# Editing a minibinder against UPF0235 protein FJW79_00780

The target is UPF0235 protein FJW79_00780, from Actinomycetota.

Target sequence: MAGMALPPEVVAPHPDGVVVTVWVVPGASRDEVVGRHGGALRVRVTAPADGGRANRAAAALVARALGGEGGTVISGRASRRKRVVVAGVSAAAAAMRLQSVIGDG

Starting binder sequence: SLSPREQLEFFEKLYKIVFRRLRRVFRRAQRAKREEEEEEAKELTAEADILYSIARYIYKMMKIAKELLREEEAQ

Computed backbone of the complex, before any changes:
């Protein structure tokens, strides 16, 4: 009923679009949005955790999931817990799309 | 005055109401976009953003109520 699968703290408004808090698992078998990891969106990427490849893959995956124009990691580049800014989508739209992607919550 | 438990129950109920309306408004906005109803789509998108802001505020209140309840139980 209510969309409680993701806390609204996962997706927040940002001047350049939205900011999404993510937990990134690098070196996975496929790119996918998995669900919730505490106060973050859990994502898996095939890219290894070196040279910023996992960061770029995670940002691209999140941007695609939200229907945004592009994604940029703005914090946590050396950490699994990252913040990604996604352009071209409102906070409400991003939140609703993520609810749909990870299932009814 | 409401106890921390009563506050939490109140905000949880209010959150569900606001989020239900948000979901409905968002679906209408998407429909308006598909039908190329630009002004309607803009108005509904703006309403959805307001509802999401309200939902985020209510969630913050729920967190505060949970903290108060935890402190009460620790006494």
């Amino acid at each position: 009923m209510a969309g409680m699968a993701l806390p609204p703290e996962v997706v927040a408004p940002h001047p350049d679009g939205v900011v999404v808090t993510v937990w990134v698992v690098p070196g996975a078998s496929r790119d996918e949005v998995v669900g919730r990891h505490g106060g973050a969106l859990r994502v898996r990427v095939t890219a290894p955790a070196d040279g910023g490849r996992a960061n770029r893959a995670a940002a691209a995956l999140v941007a695609r999931a939200l229907g945004g124009e592009g994604g940029t990691v703005i914090s946590g580049r050396a950490s699994r817990r990252k913040r990604v800014v996604v352009a071209g989508v409102s906070a409400a739209a991003a939140a609703m799309r993520l609810q749909s992607v990870i299932g009814d919550g | 005055s409401l106890s921390p438990r009563e506050q939490l129950e109140f905000f949880e109920k209010l959150y569900k109401i606001v989020f239900r309306r948000l979901r409905r408004v968002f679906r209408r906005a998407q429909r308006a976009k598909r039908e190329e109803e630009e002004e309607e789509a803009k108005e509904l998108t703006a309403e959805a953003d307001i509802l999401y802001s309200i939902a985020r505020y209510i969630y913050k209140m729920m967190k505060i109520a949970k903290e108060l309840l935890r402190e009460e139980e620790a006494q």

All structures and binding changes described here are a computational model's predictions, not experimental observations.

## 1. R56W

Would ordering R56W give a better binder than the starting design? No, a worse one is predicted.

On binder helix 2, R56 rests against target A12 and P13. Tryptophan touches target P8 and P13 instead. Binder Y52 also gains contact with that proline at position 13, but binder D49 loses its hydrogen bond to the target A92 backbone. The rigid ring may shift how the helix sits.

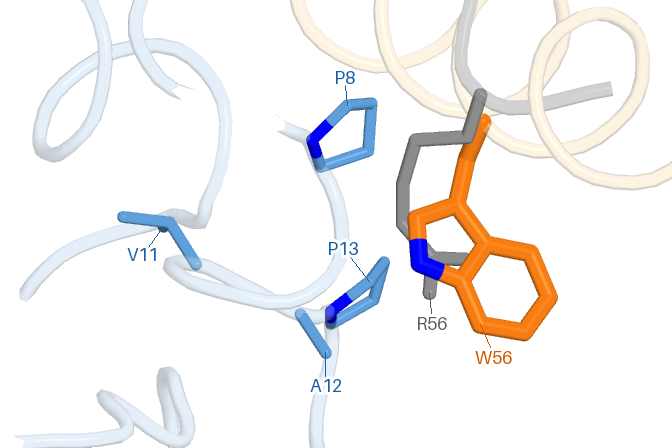
R56W near target P8, V11, A12 and P13, with the old side chain gray, the new one orange and target residues blue. Here and below, any dashes link polar atoms that lie close in one sampled model; the text counts only contacts that most of the models share.

## 2. F26H and A48T

What are F26H and A48T likely to do to binding? They are predicted to diminish it.

On binder helix 1, F26 covers target A93 and M96, while the more polar histidine reaches only M96. Position 48 on helix 2 just grazes target A92 with either side chain. Binder D49 again loses its backbone hydrogen bond. Reduced hydrophobic cover is a plausible cause, though neither edit is tested alone.

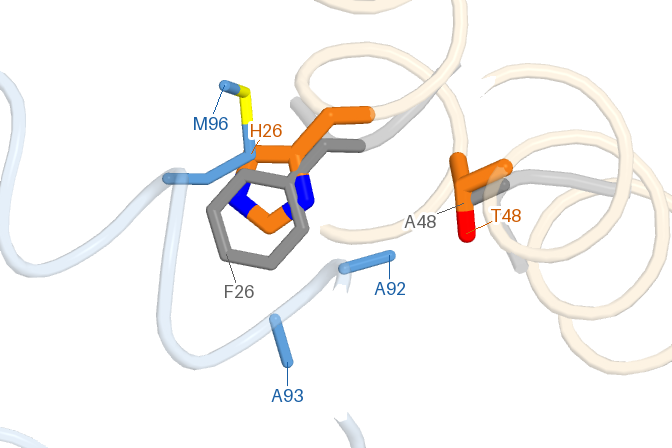
F26H and A48T beside target A92, A93 and M96.

## 3. F19G and R56Q

Does the mutant with F19G and R56Q outperform the starting design? No, it is predicted to underperform.

Binder F19, on helix 1, ordinarily contacts target G3 and M96, while binder R56 meets target A12 and P13. The mutant cannot be placed reliably, so its contacts are unknown. Glycine removes a ring and tends to loosen helices, and glutamine is shorter than arginine; either could matter.

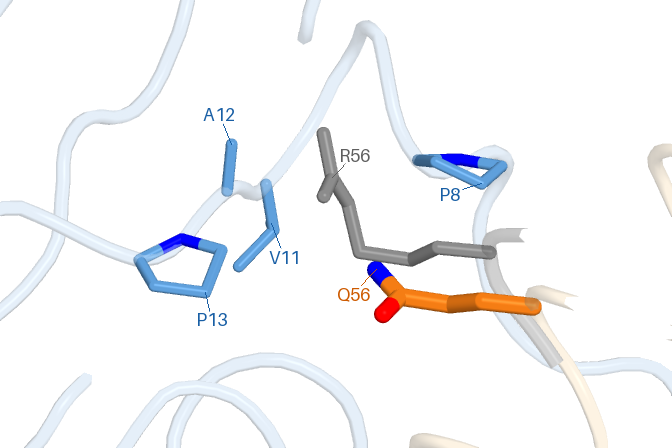
R56Q with target P8, V11, A12 and P13.

## 4. E43R and D49E

Does the mutant with E43R and D49E bind less well than the starting design? No, it is predicted to bind better, and both edits carry forward.

Both lie on binder helix 2, where position 43 makes no lasting target contact before or after. Binder E49 keeps aspartate's hydrogen bonds to target S90 and the A92 backbone, and adds close packing against both. Its extra methylene may improve the fit, but the gain belongs to the pair.

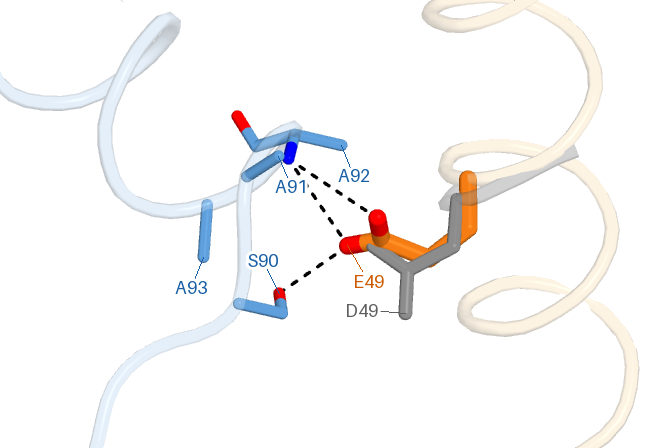
D49E beside target S90, A91, A92 and A93.

## 5. F19Y

In which direction does F19Y shift affinity? Upward, according to the prediction, and this mutant becomes the best design so far.

Binder F19 now lies against target M96 and Q99, whereas tyrosine keeps only M96. No hydrogen bond to the target appears for the added hydroxyl, so the contacts do not explain the gain.

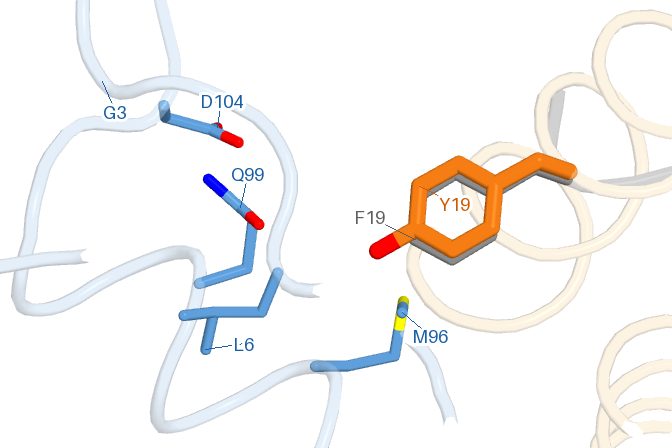
F19Y with target G3, L6, M96, Q99 and D104.

## 6. Y19D and L22M

Would ordering Y19D with L22M improve on the best design so far? No, an equivalent binder is predicted, and neither edit is kept.

On binder helix 1, Y19 and L22 both press against target M96. Aspartate loses that contact, and methionine only brushes target A92 and M96. New contacts may compensate: binder R23 reaches target M96, and binder E49 hydrogen-bonds to the target A93 backbone.

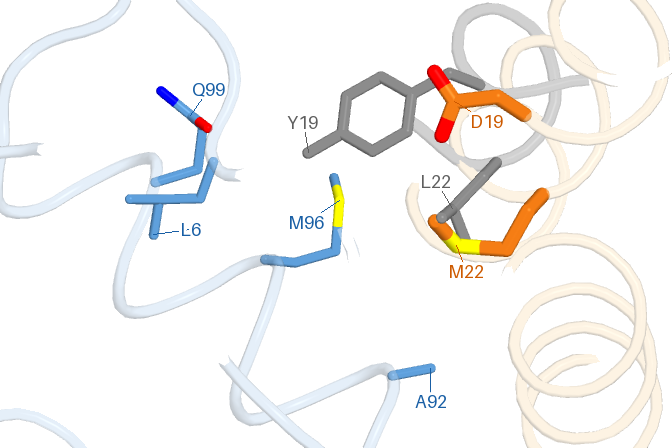
Y19D and L22M with target L6, A92, M96 and Q99.

## 7. Y15F

What is Y15F likely to do to binding? Probably nothing, the model predicts, so binder Y15 stays.

Either ring at this helix 1 position leans on target P8, suggesting that the hydroxyl contributes little here.

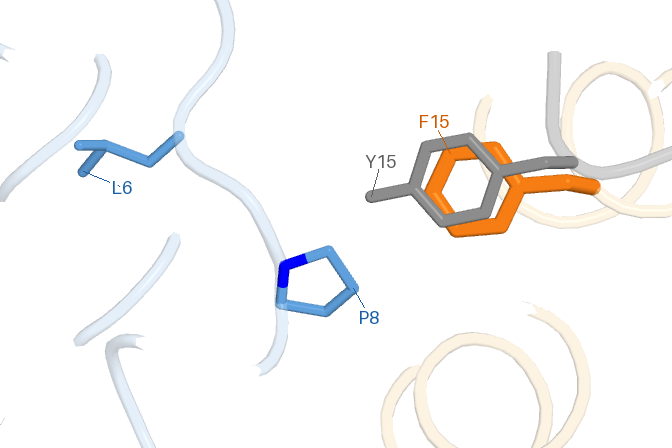
Y15F near target L6 and P8.

## 8. K63V

Does the K63V mutant outperform the best design so far? No, it is expected to underperform.

On binder helix 2, K63 forms a salt bridge with target E9. Short, uncharged valine makes no lasting contact, and binder Y52 also loses packing against target P8 and V11. The charge pair may help seat the helix.

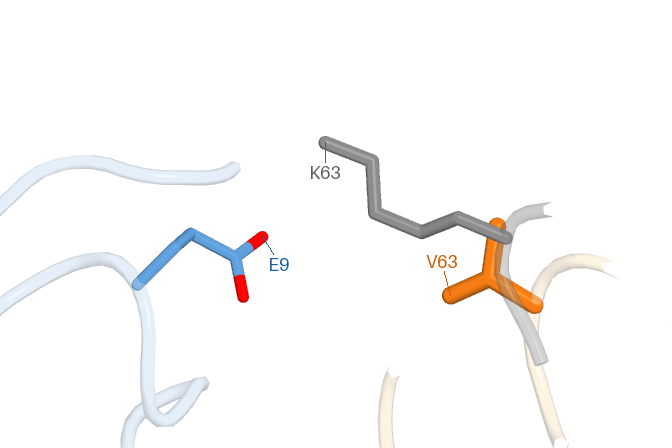
K63V with target E9.

## 9. Y59H

Does the Y59H mutant bind less well than the best design so far? Yes, its predicted binding is weaker.

On binder helix 2, Y59 spans target P7 and P8. Histidine touches only P8, and the salt bridge from binder K63 to target E9 disappears. Aromatic faces pair well with proline, and the smaller ring probably covers too little.

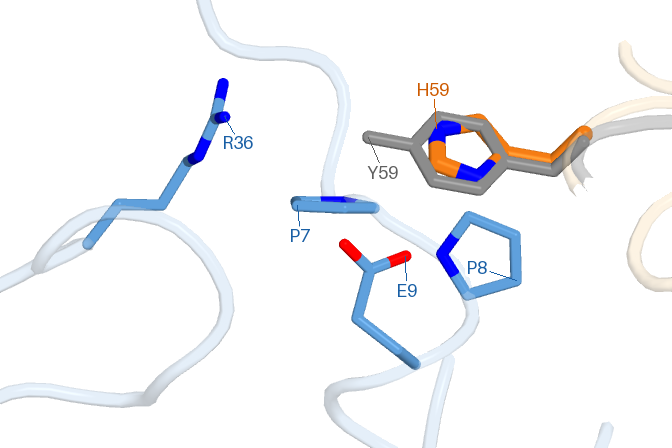
Y59H with target P7, P8, E9 and R36.

## 10. Y52L

Which way does Y52L move affinity? Downward, with a large predicted drop.

On binder helix 2, Y52 nestles among target P8, V11, A91, A92 and A95, and hydrogen-bonds to the P8 and V11 backbone. The mutant has no dependable bound structure. Leucine is hydrophobic but lacks both ring and hydroxyl, suggesting that a greasy side chain is not enough.

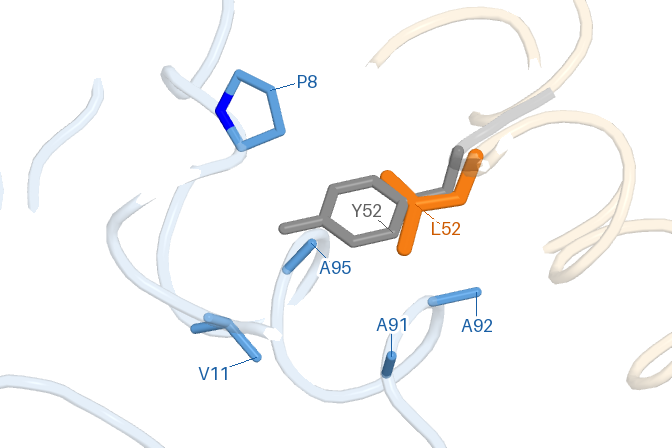
Y52L with target P8, V11, A91, A92 and A95.

## 11. Y52V and Y59V

Would ordering Y52V with Y59V give a better binder? No, a far worse one is predicted.

The binder gives up both the tyrosine bonded to the target backbone and the one covering target P7 and P8. No reliable placement emerges. Valine is probably too short for either role, although the two effects cannot be separated.

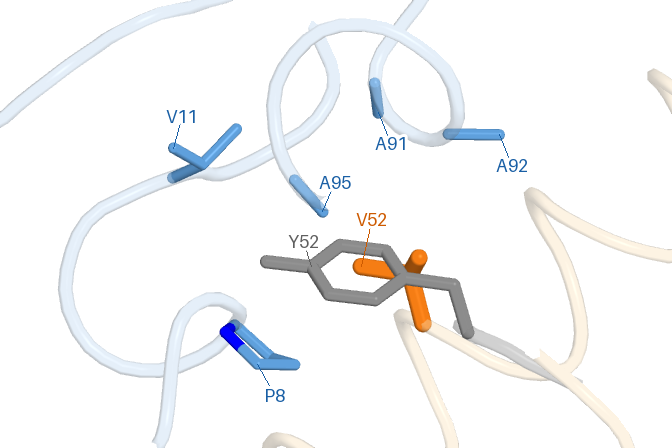
Y52V with target P8, V11, A91, A92 and A95.

## 12. Y59R

What is Y59R likely to do to binding? It is predicted to diminish it greatly.

Binder R59 leaves target P7 and P8 for E9 and sits near target R36, another positive charge. Binder R56 loses its packing and backbone hydrogen bond with target P8, and binder K63 loses its salt bridge. Repulsion may compound the loss of the ring.

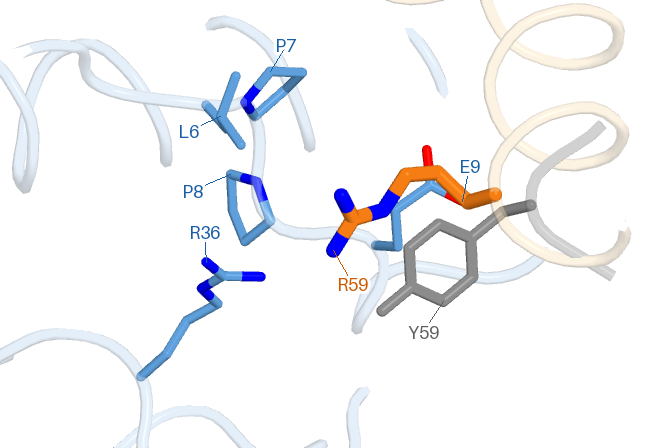
Y59R with target L6, P7, P8, E9 and R36.

## 13. A55L

Does the A55L mutant outperform the best design so far? Yes, it is predicted to, and the edit carries forward.

On binder helix 2, A55 scarcely reaches target P8. Leucine settles against target M4 and P8, apparently filling a hydrophobic gap. Binder Y19 also gains contact with target G3 and M4, and binder R23 with target M96.

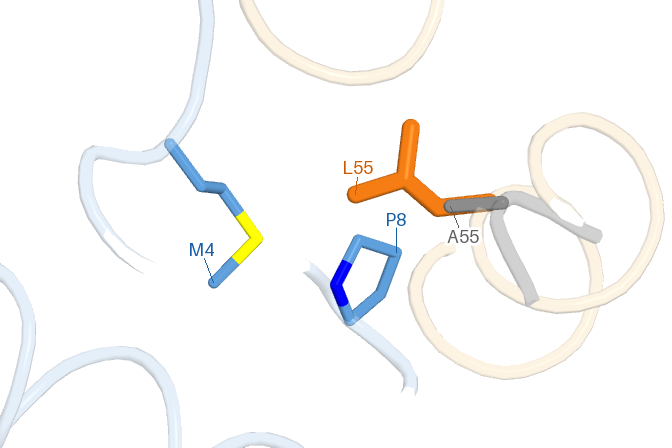
A55L beside target M4 and P8.

## 14. Y52Q and Y59V

Does the mutant with Y52Q and Y59V bind less well than the best design so far? Yes, far less well in the prediction.

The binder docks differently. Its Q52 hydrogen-bonds to the backbone of target H14 and G17 instead of P8 and V11, and its V59 meets target P15 instead of P7, P8 and E9. Losing both rings seems to release the original arrangement.

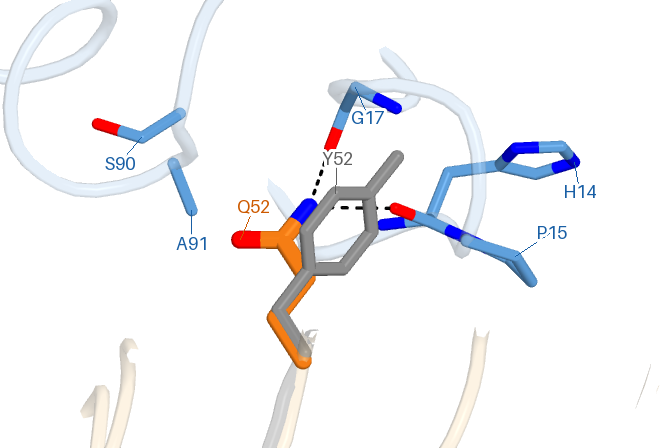
Y52Q with target H14, P15, G17, S90 and A91, with the old binder laid onto the new pose.

## 15. F26K and Y59L

In which direction do F26K and Y59L shift affinity? Sharply downward, according to the model.

Binder F26 normally covers target A93 and M96, and binder Y59 covers target P7, P8 and E9. The mutant's position is uncertain. A charge facing a hydrophobic patch could hurt, as could losing the ring over the prolines.

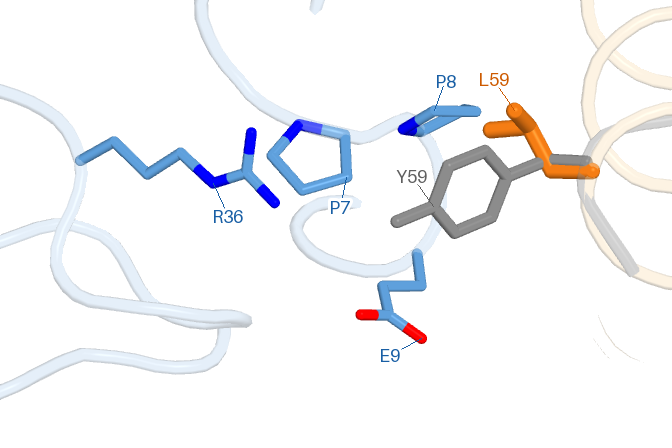
Y59L with target P7, P8, E9 and R36, with the mutant laid onto the earlier design's pose.

## 16. E38K

Would ordering E38K give a better binder? No, an equivalent one is expected, and the edit is dropped.

Neither side chain at this position on binder helix 2 holds a target contact, which probably explains why the charge reversal matters so little.

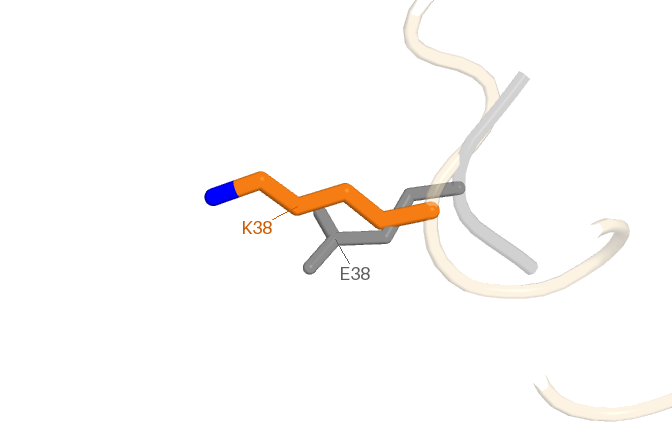
E38K, with no target residue close enough to draw.

## 17. Y15F and A29S

What are Y15F and A29S likely to do to binding? They are predicted to enhance it, and both are kept.

On binder helix 1, Y15 touches only target P8, while phenylalanine adds target M1 and M4. Binder position 29 stays off the interface. Binder Y59 gains target M1, though binder R23 and L55 lose target M96 and P8, respectively. Y15F alone is neutral in mutant 7, so the gain may depend on A29S or on the presence of binder L55.

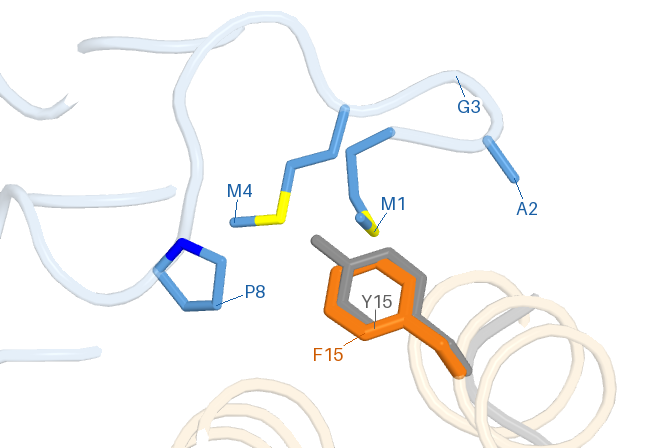
Y15F with target M1, A2, G3, M4 and P8.

## The resulting design

Mutant 17 is the best overall and is predicted to bind far better than the start, with a confidently modelled interface. It carries Y15F, F19Y, A29S, E43R, D49E and A55L.

Final binder sequence: SLSPREQLEFFEKLFKIVYRRLRRVFRRSQRAKREEEEEEAKRLTAEAEILYSILRYIYKMMKIAKELLREEEAQ

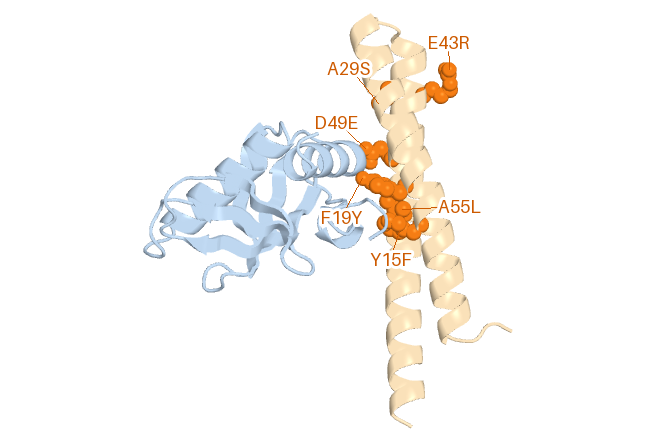
The final complex, with the target pale blue, the binder pale orange and side chains that differ from the start as orange spheres.

## What this target wants

On binder helix 2, the predictions favor tyrosine at 52, bonded to the backbone of target P8 and V11, and tyrosine at 59, covering target P7 and P8. They also favor leucine at 55 against target M4, arginine at 56 along target P8, A12 and P13, and lysine at 63 opposite target E9. Glutamate at binder 49 appears to suit target S90 and A92, though it is tested only in a pair.

On binder helix 1, the favored design sets F15 against target M1, M4 and P8, and gathers Y19, L22 and F26 around target M96. Binder positions 19 and 22 show some tolerance.

The predictions argue most strongly against replacing binder Y52 or Y59, including putting a positive charge at 59 near target R36. They also disfavor tryptophan at binder 56, losing the salt bridge at 63 and, on the evidence of paired edits only, polar side chains at 26.